Design review of a minibinder against a DUF402 domain-containing protein

The target is a DUF402 domain-containing protein from unclassified Chloroflexota.

Target sequence: MTTITILKLDYKGQETWRYQGKLLKRAPHQIVLEAFFERDEVNVDEMVLRPGDRFIETYFDDRWYNVFEVRDRADDQLKGWYCNIGCPAEFHERTVSYRDLALDLIVFPDGRQTVLDEDEFTSLPLSPQVHDHARNALMELQAMFTNLVSIPNPHTSVNNSRSD

Starting binder sequence: VEVSLNDLLGGMDADLRRFTMEAVRHFLRVYAVPFDDSADPDGDQIVRLTRRQARELTLGVGLPYASFEADQARRRRQ

Predicted structure:
């Protein structure tokens, strides 16, 4: 059983937070981790998190986003997906790091999508190239989830939707 | 958004709270959020965060502090 440390960096590359997850999958360009929410009930925007809720976190070293699948502890029911827009992750033996660009997407099981922090994203002093990568990544995620939630057979996971 | 550090870390035992407070103060320093860095970490402070910063801390303190538990386990092995 392998523990990975996640290093969340600000847009300048400075570490803002770190935590640990259990390695579920390591593949070319992709790492999947598991973590559990350990605090009393809290609302993160419209998503309600409760003690024991399961986060399945997928990181990519060649995409400008990650995807967190959130499931209810009691019945493992899907609560939705929380996606961070950021620079491609850097993978090392026991660490994953990524620069967060202050733009997020929440997708609910019924397919509703909510973009978070767009005003803070537009205020960051990002280069035009980084800004365009972030915007393109958001559009890619939104299109991917629109297709994924509308598919009659939902066996295809987000972490497999771009492999080949 | 004004956040009480006691409310943020409420319910943690003293060792976990102290460990987590060090991470929170680092977060505040990186984002240049004003706070009294010389104050007793066991005391309360009210800090002003953006909505995103408050969300990041709320998620951060709720996602696993396995580095604290791993550090405690490592100390027991020594």
């Amino acid at each position: 059983m392998t523990t990975i440390t996640i290093l969340k960096l600000d847009y300048k590359g400075q570490e803002t937070w770190r935590y640990q997850g259990k390695l579920l999958k390591r593949a070319p360009h992709q790492i999947v981790l598991e973590a559990f929410f350990e605090r009393d009930e809290v609302n993160v925007d419209e998503m309600v998190l409760r003690p024991g809720d399961r986060f399945i976190e997928t990181y990519f070293d060649d995409r400008w986003y990650n995807v967190f699948e959130v499931r209810d502890r009691a019945d493992d029911q899907l609560k939705g997906w929380y996606c961070n827009i950021g620079c491609p992750a850097e993978f090392h033996e026991r660490t994953v790091s990524y620069r967060d660009l202050a733009l997020d997407l929440i997708v609910f099981p019924d397919g509703r999508q909510t973009v978070l922090d767009e005003d803070e994203f537009t205020s960051l002093p990002l280069s035009p190239q980084v800004h365009d990568h972030a915007r393109n990544a958001l559009m890619e995620l939104q299109a991917m989830f629109t297709n994924l939630v509308s598919i009659p057979n939902p066996h295809t996971s987000v972490n497999n939707s771009r492999s080949d | 958004v004004e956040v009480s550090l006691n409310d943020l870390l409420g319910g943690m035992d003293a060792d976990l709270r102290r460990f987590t407070m060090e991470a929170v103060r680092h977060f505040l320093r990186v984002y240049a959020v004003p706070f009294d860095d010389s104050a007793d970490p066991d005391g309360d402070q009210i800090v002003r965060l953006t909505r995103r910063q408050a969300r990041e801390l709320t998620l951060g303190v709720g996602l696993p502090y396995a580095s604290f538990e791993a550090d405690q386990a490592r100390r027991r092995r020594q």

All structures and outcomes here are computed predictions, untested by experiment.

The first mutant combines H26N and Y65R, and it comes out ahead in the prediction. In the binder's second helix, N26 keeps the histidine's hydrogen bond to the backbone of target E15. In the third helix, R65 gives up the tyrosine's contact with target E38, while binder P64 now meets E38 and forms a backbone hydrogen bond with target Q20. Neither substitution can be credited alone. The mutant becomes the template, the running best on which further substitutions are made.

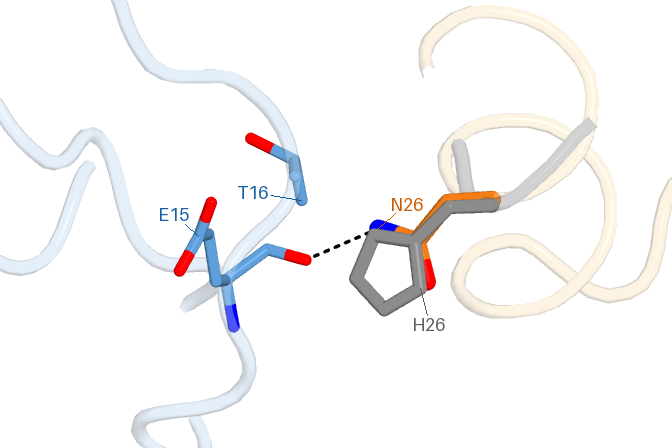
H26N beside target E15 and T16, with the old side chain gray, the new one orange and target residues blue. These views use one predicted model apiece and draw its polar contacts as dashes; only those that persist from model to model count as bonds in the text.

R55G, in the third helix, is predicted to be tolerated, scoring about level with the template, which is kept. The arginine lies against target V44 and L116, hydrogen-bonds to Y82 and forms salt bridges with D45, D104 and D117. Glycine only grazes V44, though binder T58 picks up that contact. The contacts do not explain why so much can be lost so cheaply.

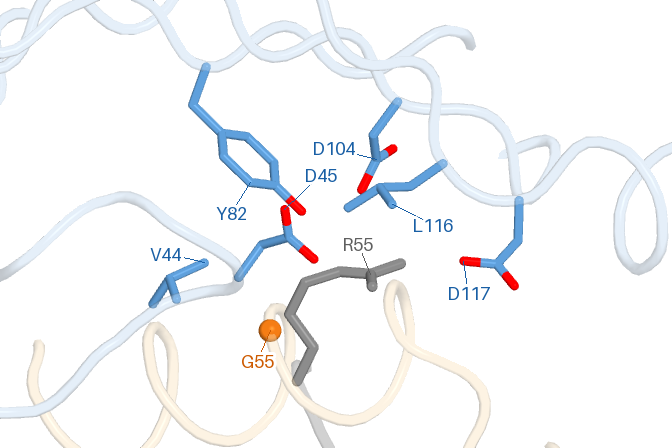
R55G with target V44, D45, Y82, D104, L116 and D117.

With E56S, one residue along, the modelled interface deteriorates. The glutamate forms a salt bridge with target K8, despite sitting near the like charge of target D100. Serine hardly reaches K8, and binder R55 loses its hydrogen bond to target Y82. The attraction to the lysine seems to outweigh the nearby repulsion.

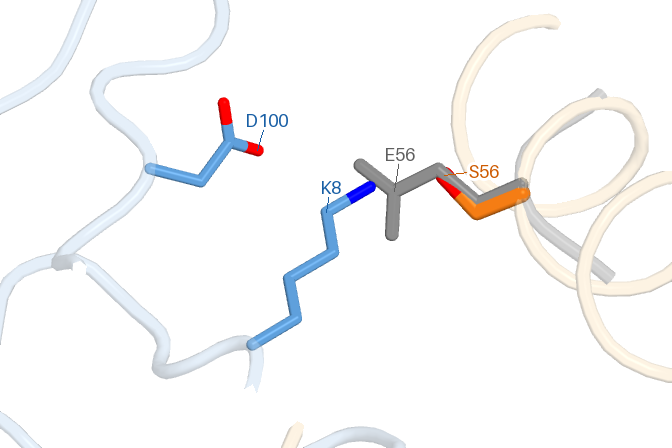
E56S with target K8 and D100.

E56Y also scores below the template. Tyrosine rests against target K8 and W17 and hydrogen-bonds to T16, but the salt bridge is gone. Since a small and a large neutral residue both fall behind, charge probably matters more here than bulk.

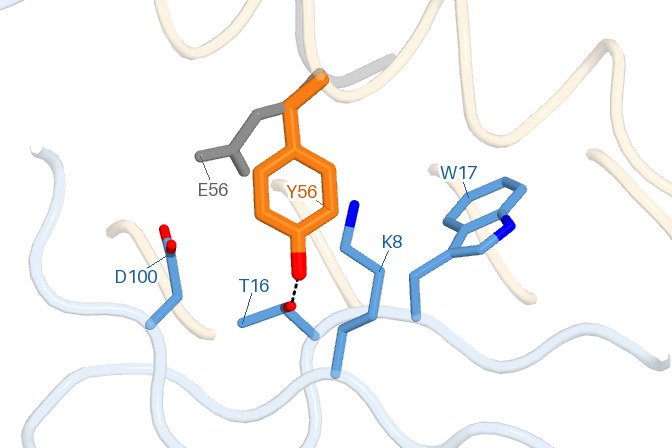
E56Y with target K8, T16, W17 and D100.

G62D, further along the third helix, comes out far behind in the prediction. Aspartate preserves the glycine's backbone hydrogen bond with target E38, touches F37 and adds a salt bridge to R39. However, binder P64 loses its contacts with target Q20 and E38, and binder R55 leaves target L116. A side chain here may crowd the target and shift the helix.

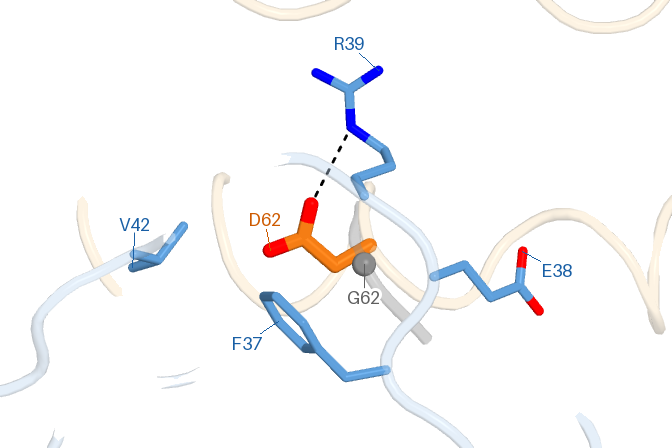
G62D with target F37, E38, R39 and V42.

Together, G10A, R55K and E56F are predicted to be severely damaging. In the binder's loop, A10 keeps the backbone hydrogen bond to target R39, and K55 retains the arginine's salt bridges. F56 trades the salt bridge with target K8 for close contact with K8 and D100. The earlier results at position 56 make it the likeliest cause, though this mutant does not isolate it.

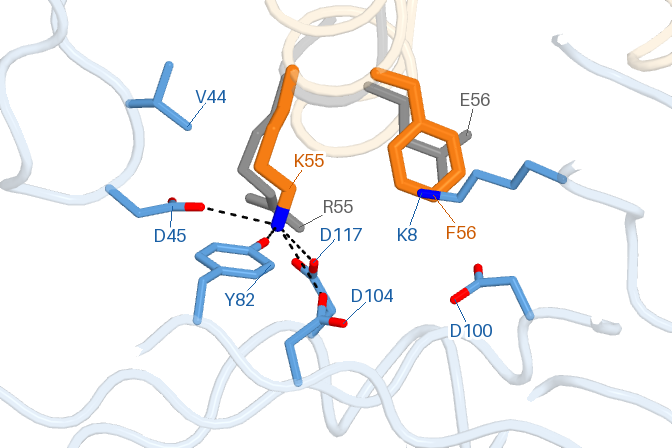
R55K and E56F with target K8, V44, D45, Y82, D100, D104 and D117.

V61R scores far below the template. The valine, in the third helix, contacts target W17 and R39. Arginine reaches instead to target Y19, F55 and F68 and forms a salt bridge with target E57. Meanwhile binder G10 and M12 lose hold of target R39, and binder G60 loses its backbone hydrogen bond to W17. The long, charged side chain apparently makes its own contacts at the expense of these anchors.

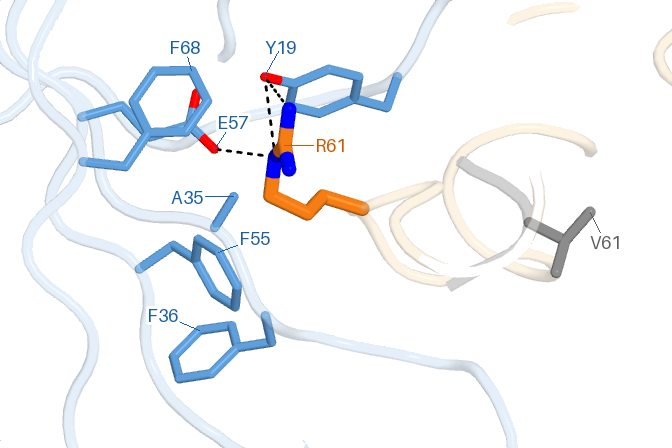
V61R with target Y19, A35, F36, F55, E57 and F68, the old binder overlaid on the new pose.

With L63F, the modelled interface improves. The leucine, also in the third helix, touches target Y19 and F55, whereas phenylalanine meets F55, A35, F36 and F37. The larger ring probably fills this aromatic patch more completely. Binder R65 gains a backbone hydrogen bond to target E38, while P64 loses its bond to Q20. This mutant is the new template.

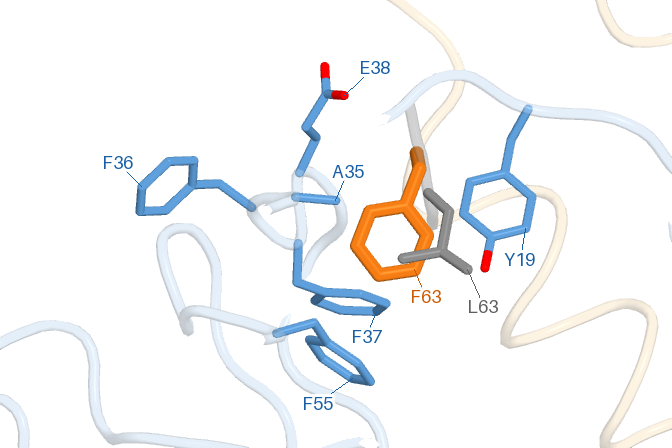
L63F with target Y19, A35, F36, F37, E38 and F55.

The combination of L16E, N26H and P64S comes out ahead in the prediction. Position 16, in the second helix, has no stable target contact before or after, and the restored H26 bonds to the backbone of target E15 just as asparagine does. S64 drops the proline's contact with target E38 and only brushes W17. Replacing proline may relax the third helix, but the contacts give no clear reason for the gain. All three substitutions are carried forward.

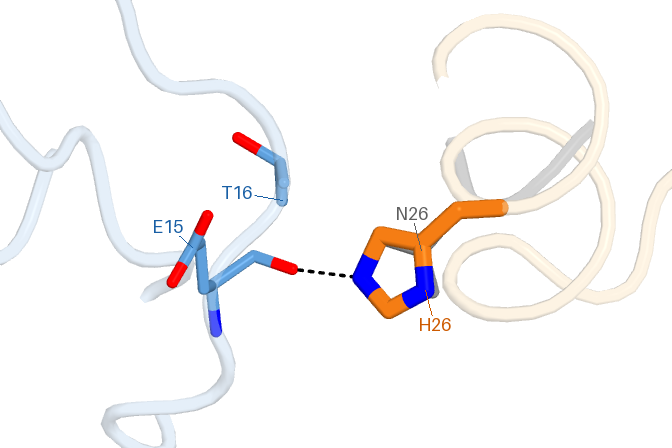
N26H with target E15 and T16.

Pairing V24D with G62S is predicted to be highly damaging, and the binder can no longer be placed reliably. In the template, binder V24 lies against target W17 and G62 bonds to the backbone of target E38. Either a charge against the tryptophan or a side chain at position 62 could be responsible.

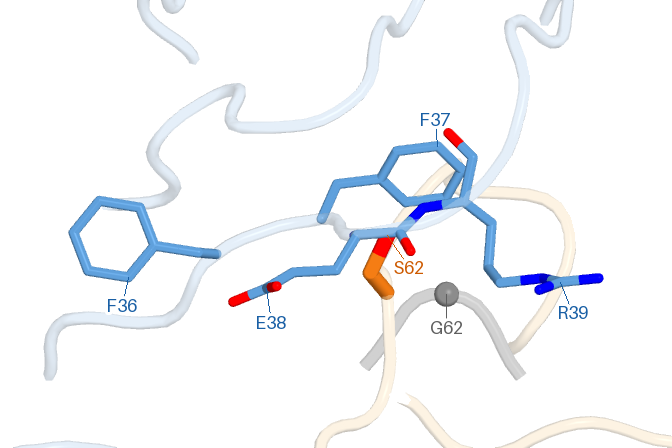
G62S with target F36, F37, E38 and R39, the mutant overlaid on the template's pose.

E56D scores about the same as the template and is not adopted. In this template the glutamate no longer bridges to target K8. Aspartate does, and both sit near target D100. Keeping a negative charge therefore appears to matter more than forming that particular bridge.

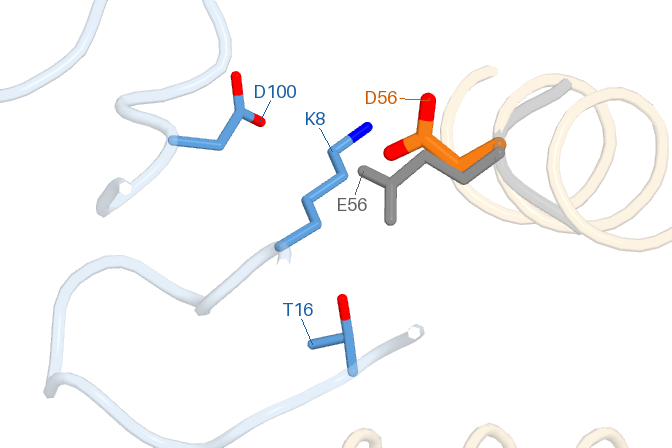
E56D with target K8, T16 and D100.

G10R is predicted to be neutral, so the template stands. Arginine keeps the loop's backbone hydrogen bond to target R39 and adds a salt bridge with target D40. That pair may be too exposed to water to contribute much.

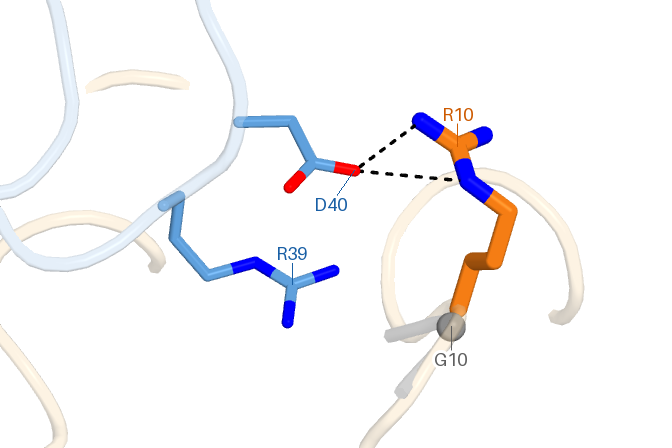
G10R with target R39 and D40.

A23V, in the second helix, comes out behind in the prediction. Alanine and valine both contact target W17, so the contacts do not account for the difference. Valine may be too bulky for the space, and its branched side chain is less suited to a helix.

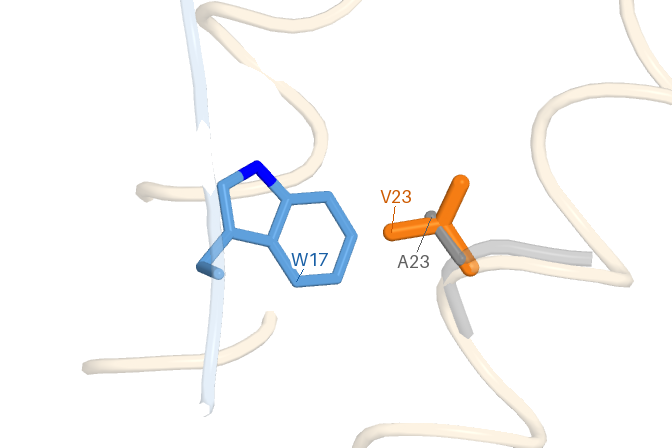
A23V with target W17.

L57D is predicted to be very damaging, leaving the binder's position uncertain. The leucine, in the third helix, is one of the nonpolar residues around target W17. Aspartate removes that hydrophobic surface and would probably have to bury a charge beside the ring.

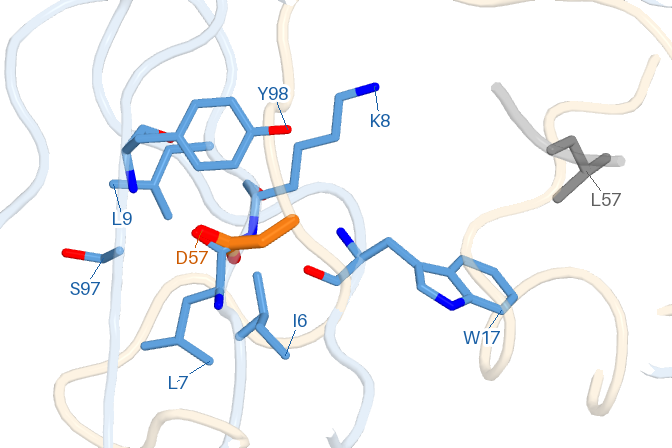
L57D with target I6, L7, K8, L9, W17, S97 and Y98, the mutant overlaid on the template's pose.

R55K with S67A is predicted to be tolerated, with no gain, and the template is retained. Lysine loses target L116 but keeps V44, the hydrogen bond to Y82 and the salt bridges with D104 and D117. Position 67, in the third helix, only skims the target near Q20 with either residue.

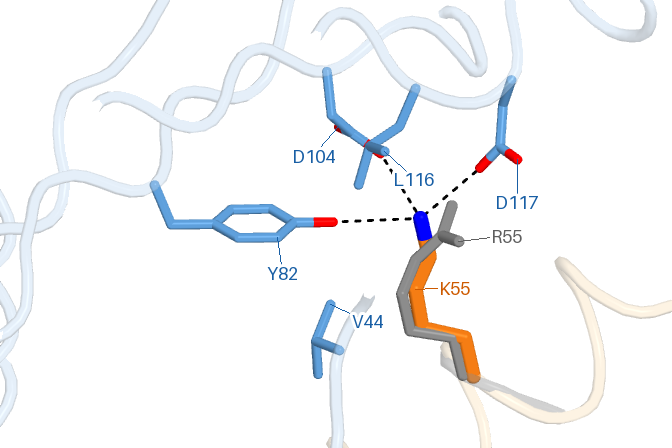
R55K with target V44, Y82, D104, L116 and D117.

The best design is the template reached with L16E, N26H and P64S. It differs from the start by L16E, L63F, P64S and Y65R, scores far above it and has a confidently predicted interface.

Final binder sequence: VEVSLNDLLGGMDADERRFTMEAVRHFLRVYAVPFDDSADPDGDQIVRLTRRQARELTLGVGFSRASFEADQARRRRQ

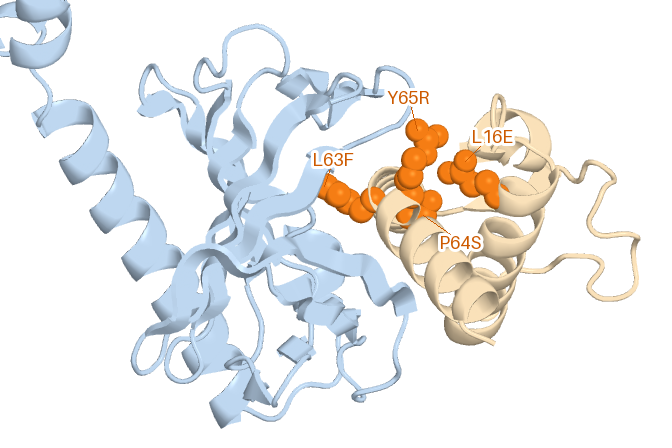
The final complex, with the target pale blue, the binder pale orange and side chains that differ from the start as orange spheres.

For this target, the predictions favor a close nonpolar fit around W17, supplied by binder A23, V24, F27, L57 and V61. Alanine is preferred to valine at 23, and the mutants with a charge at 24, 57 or 61 all fare badly, although 24 is never changed alone. Binder position 63 prefers phenylalanine to leucine against target Y19, A35, F36, F37 and F55, the only gain traced to a single substitution. Position 62 is best left as glycine beside target E38. Backbone hydrogen bonds from binder L8 and G10 to target R39, and from G60 to W17, also hold the modelled pose.

On the polar side, the predictions favor an acid at binder position 56, near target K8, over serine or an aromatic residue. Binder R52 and R55 complement the acidic patch of target D100, D104 and D117, but R55 is replaceable and R52 is untested. Position 10 accepts arginine, and histidine or asparagine at 26 can bond to target E15. Avoid adding a salt bridge where it disturbs existing packing or backbone bonds, as the predicted cost can be large.